Designing a minibinder for an AbiGi family antitoxin

The target was an abortive infection system antitoxin of the AbiGi family, from Gammaproteobacteria. Its binding site was a patch of loops bordered by helices and strands.

Target sequence: MNKFTQDDQSDFLIHLVGKDESYTTFMNILSQGRIKSINAFGFNRMKHGKLSICFSEIPPVFIKKLVKRRANYGIAFKKSWLQEKGAQRIWYIEKNSKLHSSLVNISNELSVLIQDEFNNLAPFIDVSGDYGTSSYRFEWEREWRLIGDLSFTPDDVEFLILPGKDHDAAREFFADAELDGIGPNYNCPYYDPTTDYLCE

Starting binder, 76 residues: MTEKQKRFLELYKKFFPEDLLEDFDEDKFTEEEVLDLVEFFAHVNGIKADSDEALDIALDMLESNPGYKEIFESLQ

Here is the predicted structure of the unmutated complex.
């Protein structure tokens, strides 16, 4: 292996679909070719109000940990393609650091115009640390965010993550949709997150 | 949990259903975990207050946020 290759890098980003109704939500996203942004994240999330889509650049070796925490359903895209759409790595800052204090002070003292520009940055800033007896430390997920919705076609999808029990049904569903002219077909690889490993 | 804590948790889960602290079970929340989540919310939103005042401010932010209807009425 080339010694300049990083084991914690990936050519793709994975969007994970939440736990509740995740098969239905996953299938709807793929049928529509669209991921909607529904939540605001980052620093001053209640103030900036900019909705984003989250992705993970997690290496295959850690995919089981991510799936255990987030969900069994995922859609993978090329990282370079999402970068062209405006996706950016998030900036992790430490709770109660000088940097954190500086961001709080800046956000409270900006003029209206400059505050609008700060609100373009704020969705990409997370505050890592301990909160009471609990922790918020998710740097290992290697998160990326995209402001707004994402439209895509089957050619944009590198692979799908879904439980093995659903693979045949999903392939048949998408093949039938294409045959009937009512939806897209996904011929990319399908991976079972509980038994399959995503090796390069 | 107090009624304010229950309301905060309800709104937080609607706004940020997948953004919980480590090891939280979204179906089972202790009062201590809710207080930890209030502290998190306060810090990421720049609230400088003690825990009781922080909870009141957090509730006001969540209940008055312009995006509230969009989040609850989305297809998600």
């Amino acid at each position: 292996m080339n010694k300049f290759t990083q084991d914690d890098q990936s050519d793709f980003l994975i969007h994970l679909v939440g736990k509740d109704e995740s098969y239905t939500t996953f299938m709807n996203i793929l049928s529509q070719g669209r991921i909607k942004s529904i939540n605001a994240f980052g620093f001053n999330r209640m103030k900036h109000g900019k909705l984003s889509i989250c992705f993970s650049e997690i290496p295959p070796v850690f995919i089981k940990k991510l799936v255990k925490r987030r969900a069994n359903y995922g859609i993978a895209f090329k990282k370079s393609w999402l970068q062209e759409k405006g996706a950016q790595r998030i900036w992790y800052i430490e709770k109660n650091s000088k940097l954190h204090s500086s961001l709080v002070n800046i956000s409270n003292e900006l003029s209206v115009l400059i505050q609008d520009e700060f609100n373009n940055l704020a969705p990409f800033i997370d505050v890592s640390g301990d909160y009471g007896t609990s922790s918020y430390r998710f740097e290992w997920e290697r998160e990326w965010r995209l402001i707004g919705d994402l439209s895509f076609t089957p050619d944009d999808v590198e692979f799908l993550i879904l439980p093995g029990k659903d693979h045949d049904a999903a392939r048949e569903f998408f093949a039938d949709a294409e045959l009937d002219g009512i939806g897209p077909n996904y011929n990319c690889p399908y991976y079972d997150p509980t038994t399959d490993y995503l090796c390069e | 949990m107090t009624e304010k804590q229950k309301r905060f948790l309800e709104l937080y889960k609607k706004f940020f259903p997948e953004d919980l602290l480590e090891d939280f079970d979204e179906d089972k929340f202790t009062e201590e975990e809710v207080l930890d989540l209030v502290e998190f919310f306060a810090h990421v939103n720049g609230i400088k207050a003690d825990s009781d005042e922080a909870l009141d401010i957090a509730l006001d932010m969540l209940e008055s946020n312009p995006g509230y209807k969009e989040i609850f009425e989305s297809l998600q």

The structures and outcomes described here are all computed predictions, untested by experiment.

1. H43F replaced a binder histidine that rested against target Lys95, His100 and Tyr131. In simulations of the complex, the variant was predicted to bind less favorably than the starting design. Phe43 kept all three neighbors, suggesting that this partly polar spot preferred a polar ring.

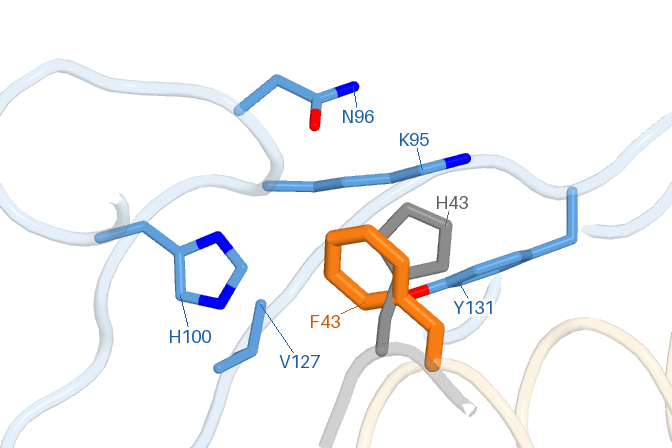
H43F near target Lys95, His100 and Tyr131, with the old side chain gray, the new one orange and target residues blue. Here and below, any dashes link polar atoms that lie close in one sampled model; some don't hold up in repeat predictions, and the text doesn't count them.

2. Y12W/V44Y changed binder Tyr12, which grazed target Arg45, and Val44, which touched target Val127 and shared a backbone hydrogen bond with Asn44. The pair was expected to leave binding much weaker. No reliable complex emerged; tyrosine may have crowded the valine's space, though either edit could have been responsible.

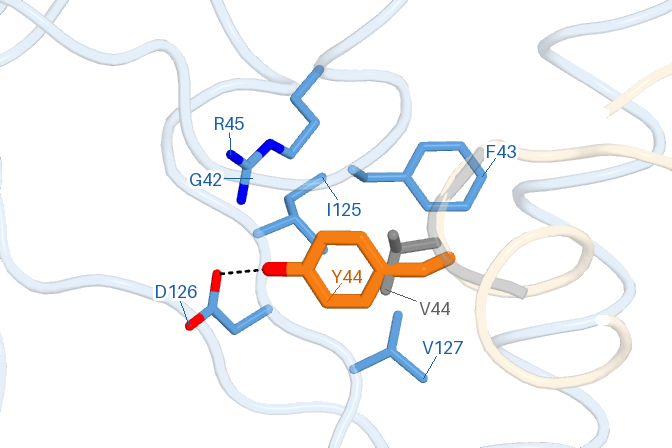
V44Y near target Phe43, Arg45 and Val127.

3. F16Y/E33I altered binder Phe16, which lay against target Arg45 and Met46, and Glu33, which had no lasting target contact. Predicted affinity improved, and both edits were carried forward. Tyr16 kept those neighbors, reached target Phe41, and hydrogen-bonded to Asn39 and the Ala40 backbone, while binder Ile33 only skimmed the target. The added hydroxyl offered a plausible explanation, but it was not tested alone.

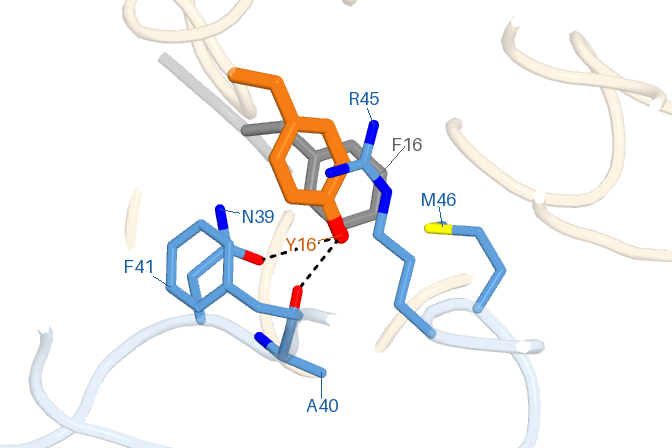
F16Y among target Asn39, Ala40, Phe41, Arg45 and Met46.

4. E18R/H43F changed binder Glu18, which touched target Phe41 and bonded through its backbone to Arg70, and binder His43, now hydrogen-bonded to target Tyr131. One would expect this variant to bind far more weakly than the best design so far. Arg18 formed a salt bridge with target Glu141 but sat near the positive Arg70, and binder Phe43 lacked the hydrogen bond. Charge repulsion may have compounded the loss of histidine.

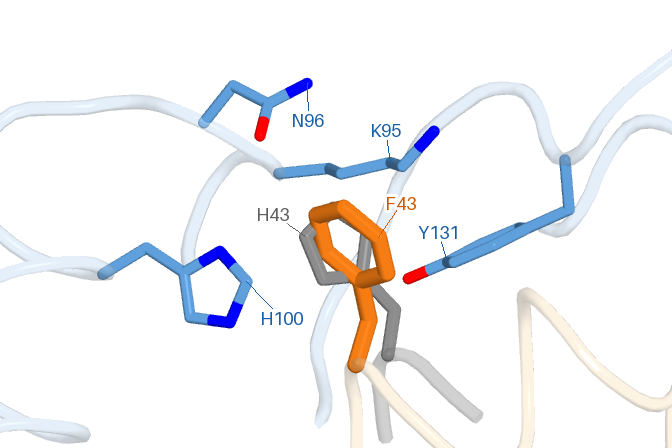
H43F beside target Lys95, Asn96, His100 and Tyr131.

5. V44H/N45F replaced binder Val44 and Asn45, which between them hydrogen-bonded to the target backbone from Asn44 to Met46. The variant was predicted to lose a great deal of affinity. Its placement was uncertain, but two rings probably fit poorly so close to that backbone, and phenylalanine could not supply asparagine's side-chain bonds.

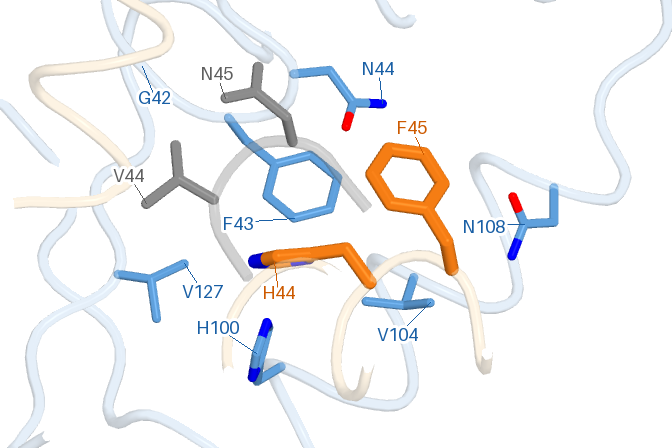
V44H/N45F near target Phe43, Asn44 and Val127.

6. D19W/D36N/G46Y edited three binder residues: Asp19, salt-bridged to target Arg45; Asp36, hydrogen-bonded to target Thr133 and Ser134; and Gly46, which brushed target Asn44. Applied to the best design so far, the trio strongly disfavored modelled binding. Without a dependable structure, the effects of lost charge and added bulk could not be separated.

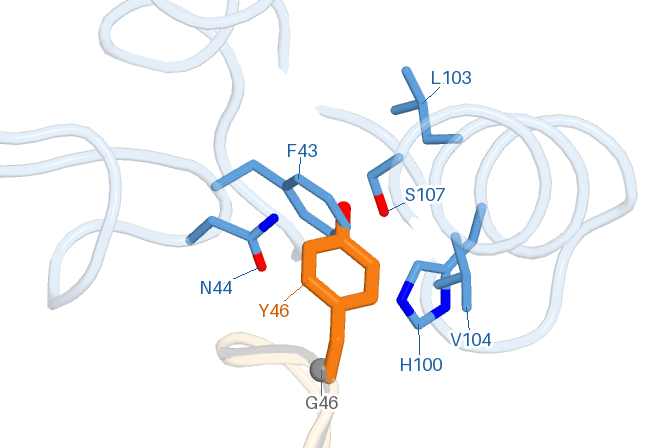
G46Y near target Phe43, Asn44 and Val104.

7. L62Y replaced a binder leucine in the third helix that leaned on target Met46. In the simulated complex, the variant was predicted to bind less favorably than the best design so far. Tyr62 still met the methionine, but binder Asn65 no longer packed against it, so the larger ring may have disturbed the surrounding fit.

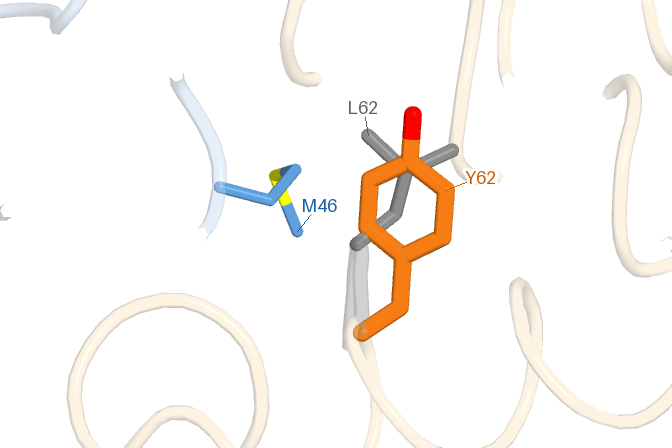
L62Y beside target Met46.

8. F15R/K48Q changed binder Phe15, which touched target Asn39 and bonded to it through the backbone, and binder Lys48, which lay against target Val104. The edited binder was expected to hold on far less tightly. No trustworthy arrangement was found, leaving lost packing at either position as only a guess at the cause.

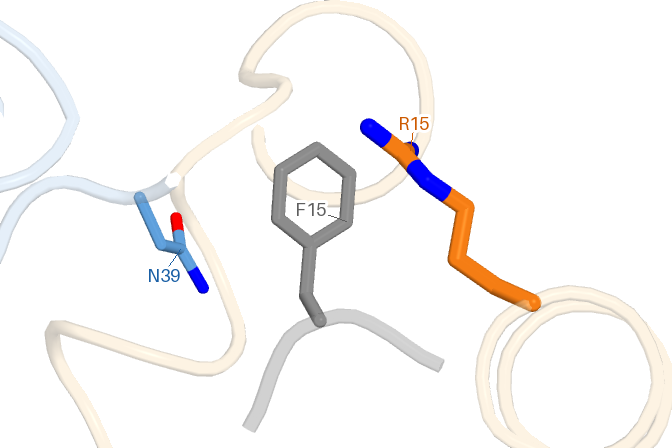
F15R beside target Asn39.

9. E22N/G46A/G67L changed binder Glu22, Gly46 and Gly67, then in glancing contact with target Arg69, Asn44 and Ile38, respectively. Computed affinity improved, and all three edits were kept. Ala46 nestled against target Phe43 and Val104, Leu67 reached target Asn39 and Leu51, and binder Asn22 had no consistent partner. Nonpolar side chains plausibly filled space the glycines had left, although no edit was isolated.

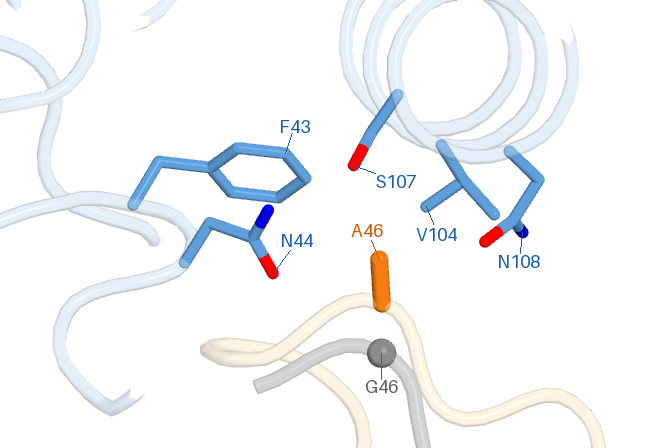
G46A near target Phe43, Asn44 and Val104.

10. N22E/L62Y restored glutamate at the unengaged binder position 22 and again replaced the leucine beside target Met46. Weaker binding would be expected than for the best design so far. Glu22 reached target Arg69, and Tyr62 still touched Met46, but binder Tyr16 lost contact with that methionine. As in trial 7, the bulkier residue at 62 was a likely cause.

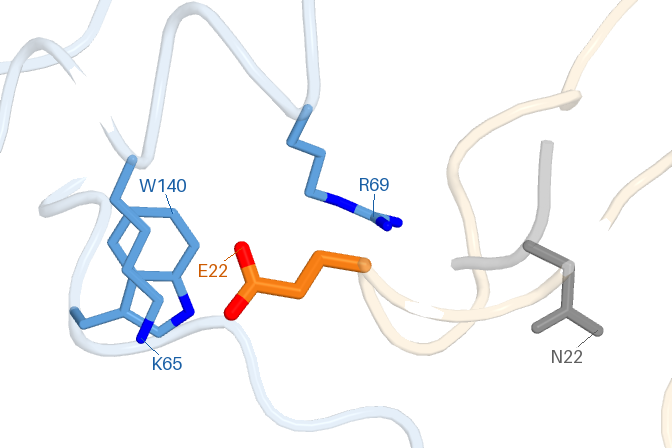
N22E near target Lys65, Arg69 and Trp140.

11. N22E/I33E reverted binder Asn22, still without a steady partner, and Ile33, which grazed target Ser134. The variant roughly kept its predicted affinity and was not adopted. Both glutamates made only marginal contact, suggesting that these positions were tolerant and that the earlier gains came mainly from the accompanying edits.

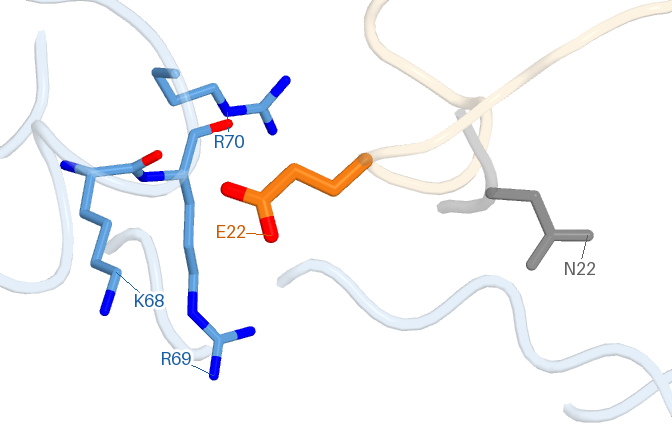
N22E near target Lys68, Arg69 and Arg70.

12. A46G/L62Y removed the binder methyl group facing target Phe43 and Val104 and swapped the leucine next to target Met46. Together they disfavored modelled binding. Gly46 only brushed the target, and while Tyr62 stayed against Met46, binder Tyr16 and Asn65 stopped packing against it. Since L62Y had been unfavorable alone, the glycine's share was unclear.

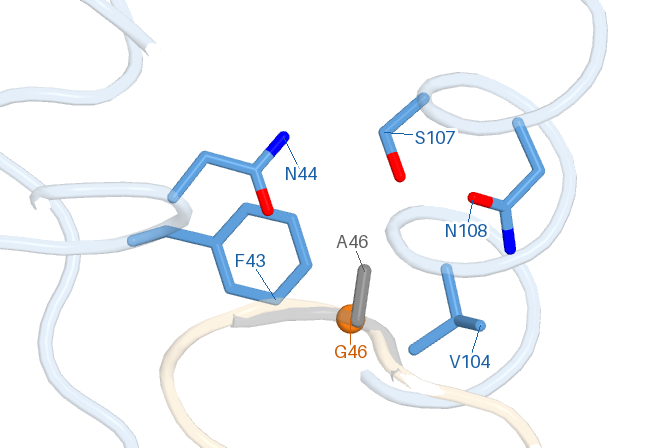
A46G near target Phe43, Val104 and Asn108.

13. L21F enlarged a binder loop leucine that touched target Ser135. In simulations, the variant was predicted to bind more favorably, and it became the best design so far. Phe21 spread across target Tyr131, Ser134, Ser135 and Tyr136, and binder Asp19 gained a hydrogen bond to Tyr136. A broad, flat ring probably covered these tyrosine-bearing strands better than leucine had.

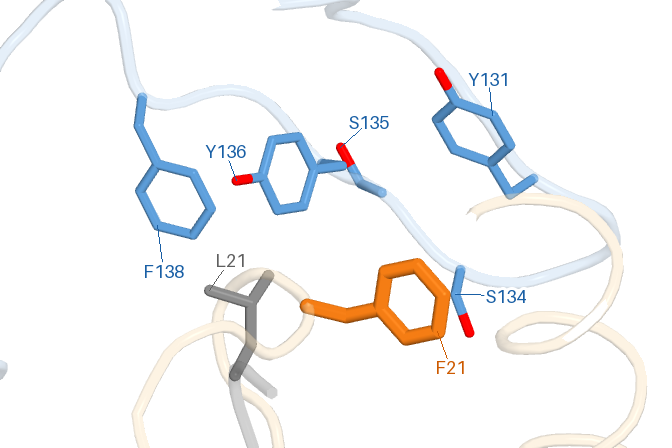
L21F among target Tyr131, Ser134, Ser135 and Tyr136.

14. E32D shortened a glutamate in the binder's second helix that rested on target Thr133. This was expected to loosen binding. Asp32 kept the charge but made no stable contact, which suggested that reach mattered here.

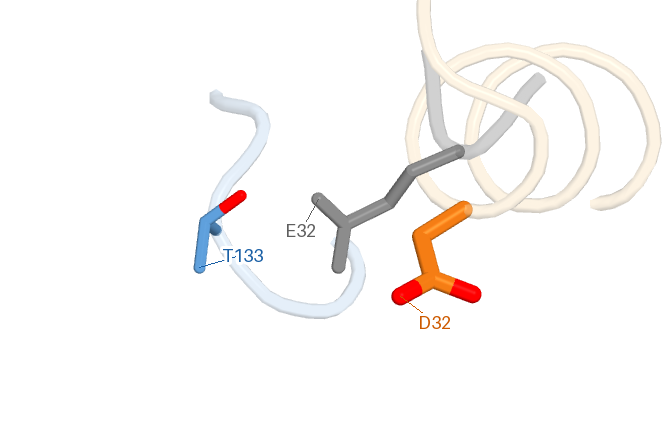
E32D beside target Thr133.

15. N45Q lengthened the binder asparagine that hydrogen-bonded to the backbone of target Arg45 and Met46. Predicted affinity fell sharply. The variant could not be placed reliably, but as the amide group was retained, one extra carbon may have been enough to spoil the bonding geometry.

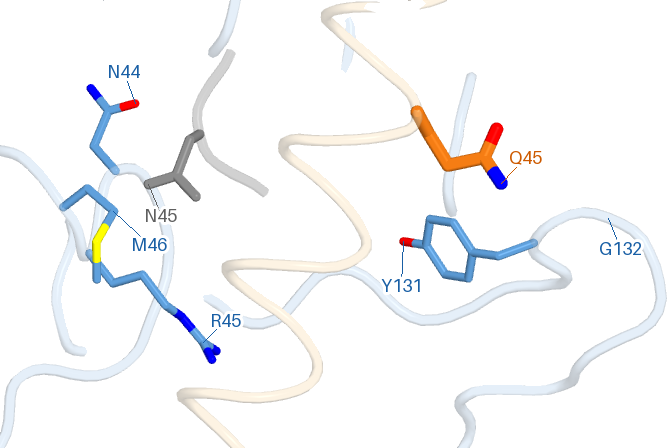
N45Q near target Asn44, Arg45 and Met46.

16. F15L/D23N changed binder Phe15, now touching target Met46 as well as bonding to Asn39, and binder Asp23, which skimmed target Arg69. The pair was predicted to disfavor binding. Leu15 kept the backbone bond but lost Met46, and Asn23 had no regular partner. Leucine may have been too short, though the lost charge could also have mattered.

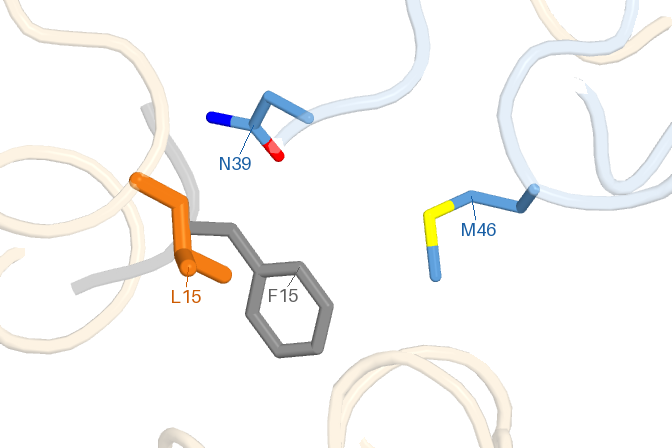
F15L beside target Asn39 and Met46.

The best design overall came from trial 13 and carried F16Y/L21F/E22N/E33I/G46A/G67L. It was predicted to bind far better than the start, with a confidently modelled interface.

Final sequence: MTEKQKRFLELYKKFYPEDLFNDFDEDKFTEEIVLDLVEFFAHVNAIKADSDEALDIALDMLESNPLYKEIFESLQ

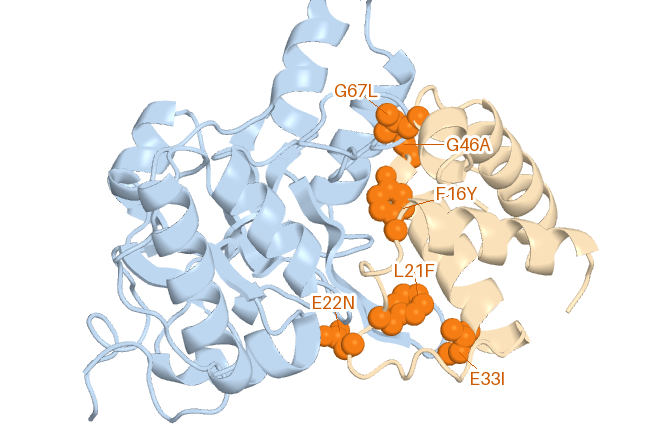
The final complex, with the target pale blue, the binder pale orange and side chains that differ from the start as orange spheres.

For this target, the predictions favored a close fit around the loop from Asn39 to Met46. That meant compact binder residues, Val44 and especially Asn45, bonding to its backbone, and Tyr16 offering both a ring and a hydroxyl. Binder Phe15, Phe41, Met61 and Leu62 surrounded the target's methionine, while nonpolar Ala46 and Leu67 added contact nearby.

Along target Tyr131 to Tyr136, the predictions favored an aromatic ring at binder position 21 and glutamate's reach at 32, with binder Asp36 supplying hydrogen bonds and His43 a polar ring. Acidic binder residues Asp19 and Glu39 paired with target Arg45 and Lys95. Binder Asn22 bonded to target Ser135 through Arg137 in the final model, although that position had appeared tolerant.

The predictions argued against phenylalanine at binder position 43, tyrosine at 62, glutamine at 45 and aspartate at 32. Large rings at 44 to 46, arginine at 18 and replacing Phe15 also looked unfavorable, but were tried only alongside other edits.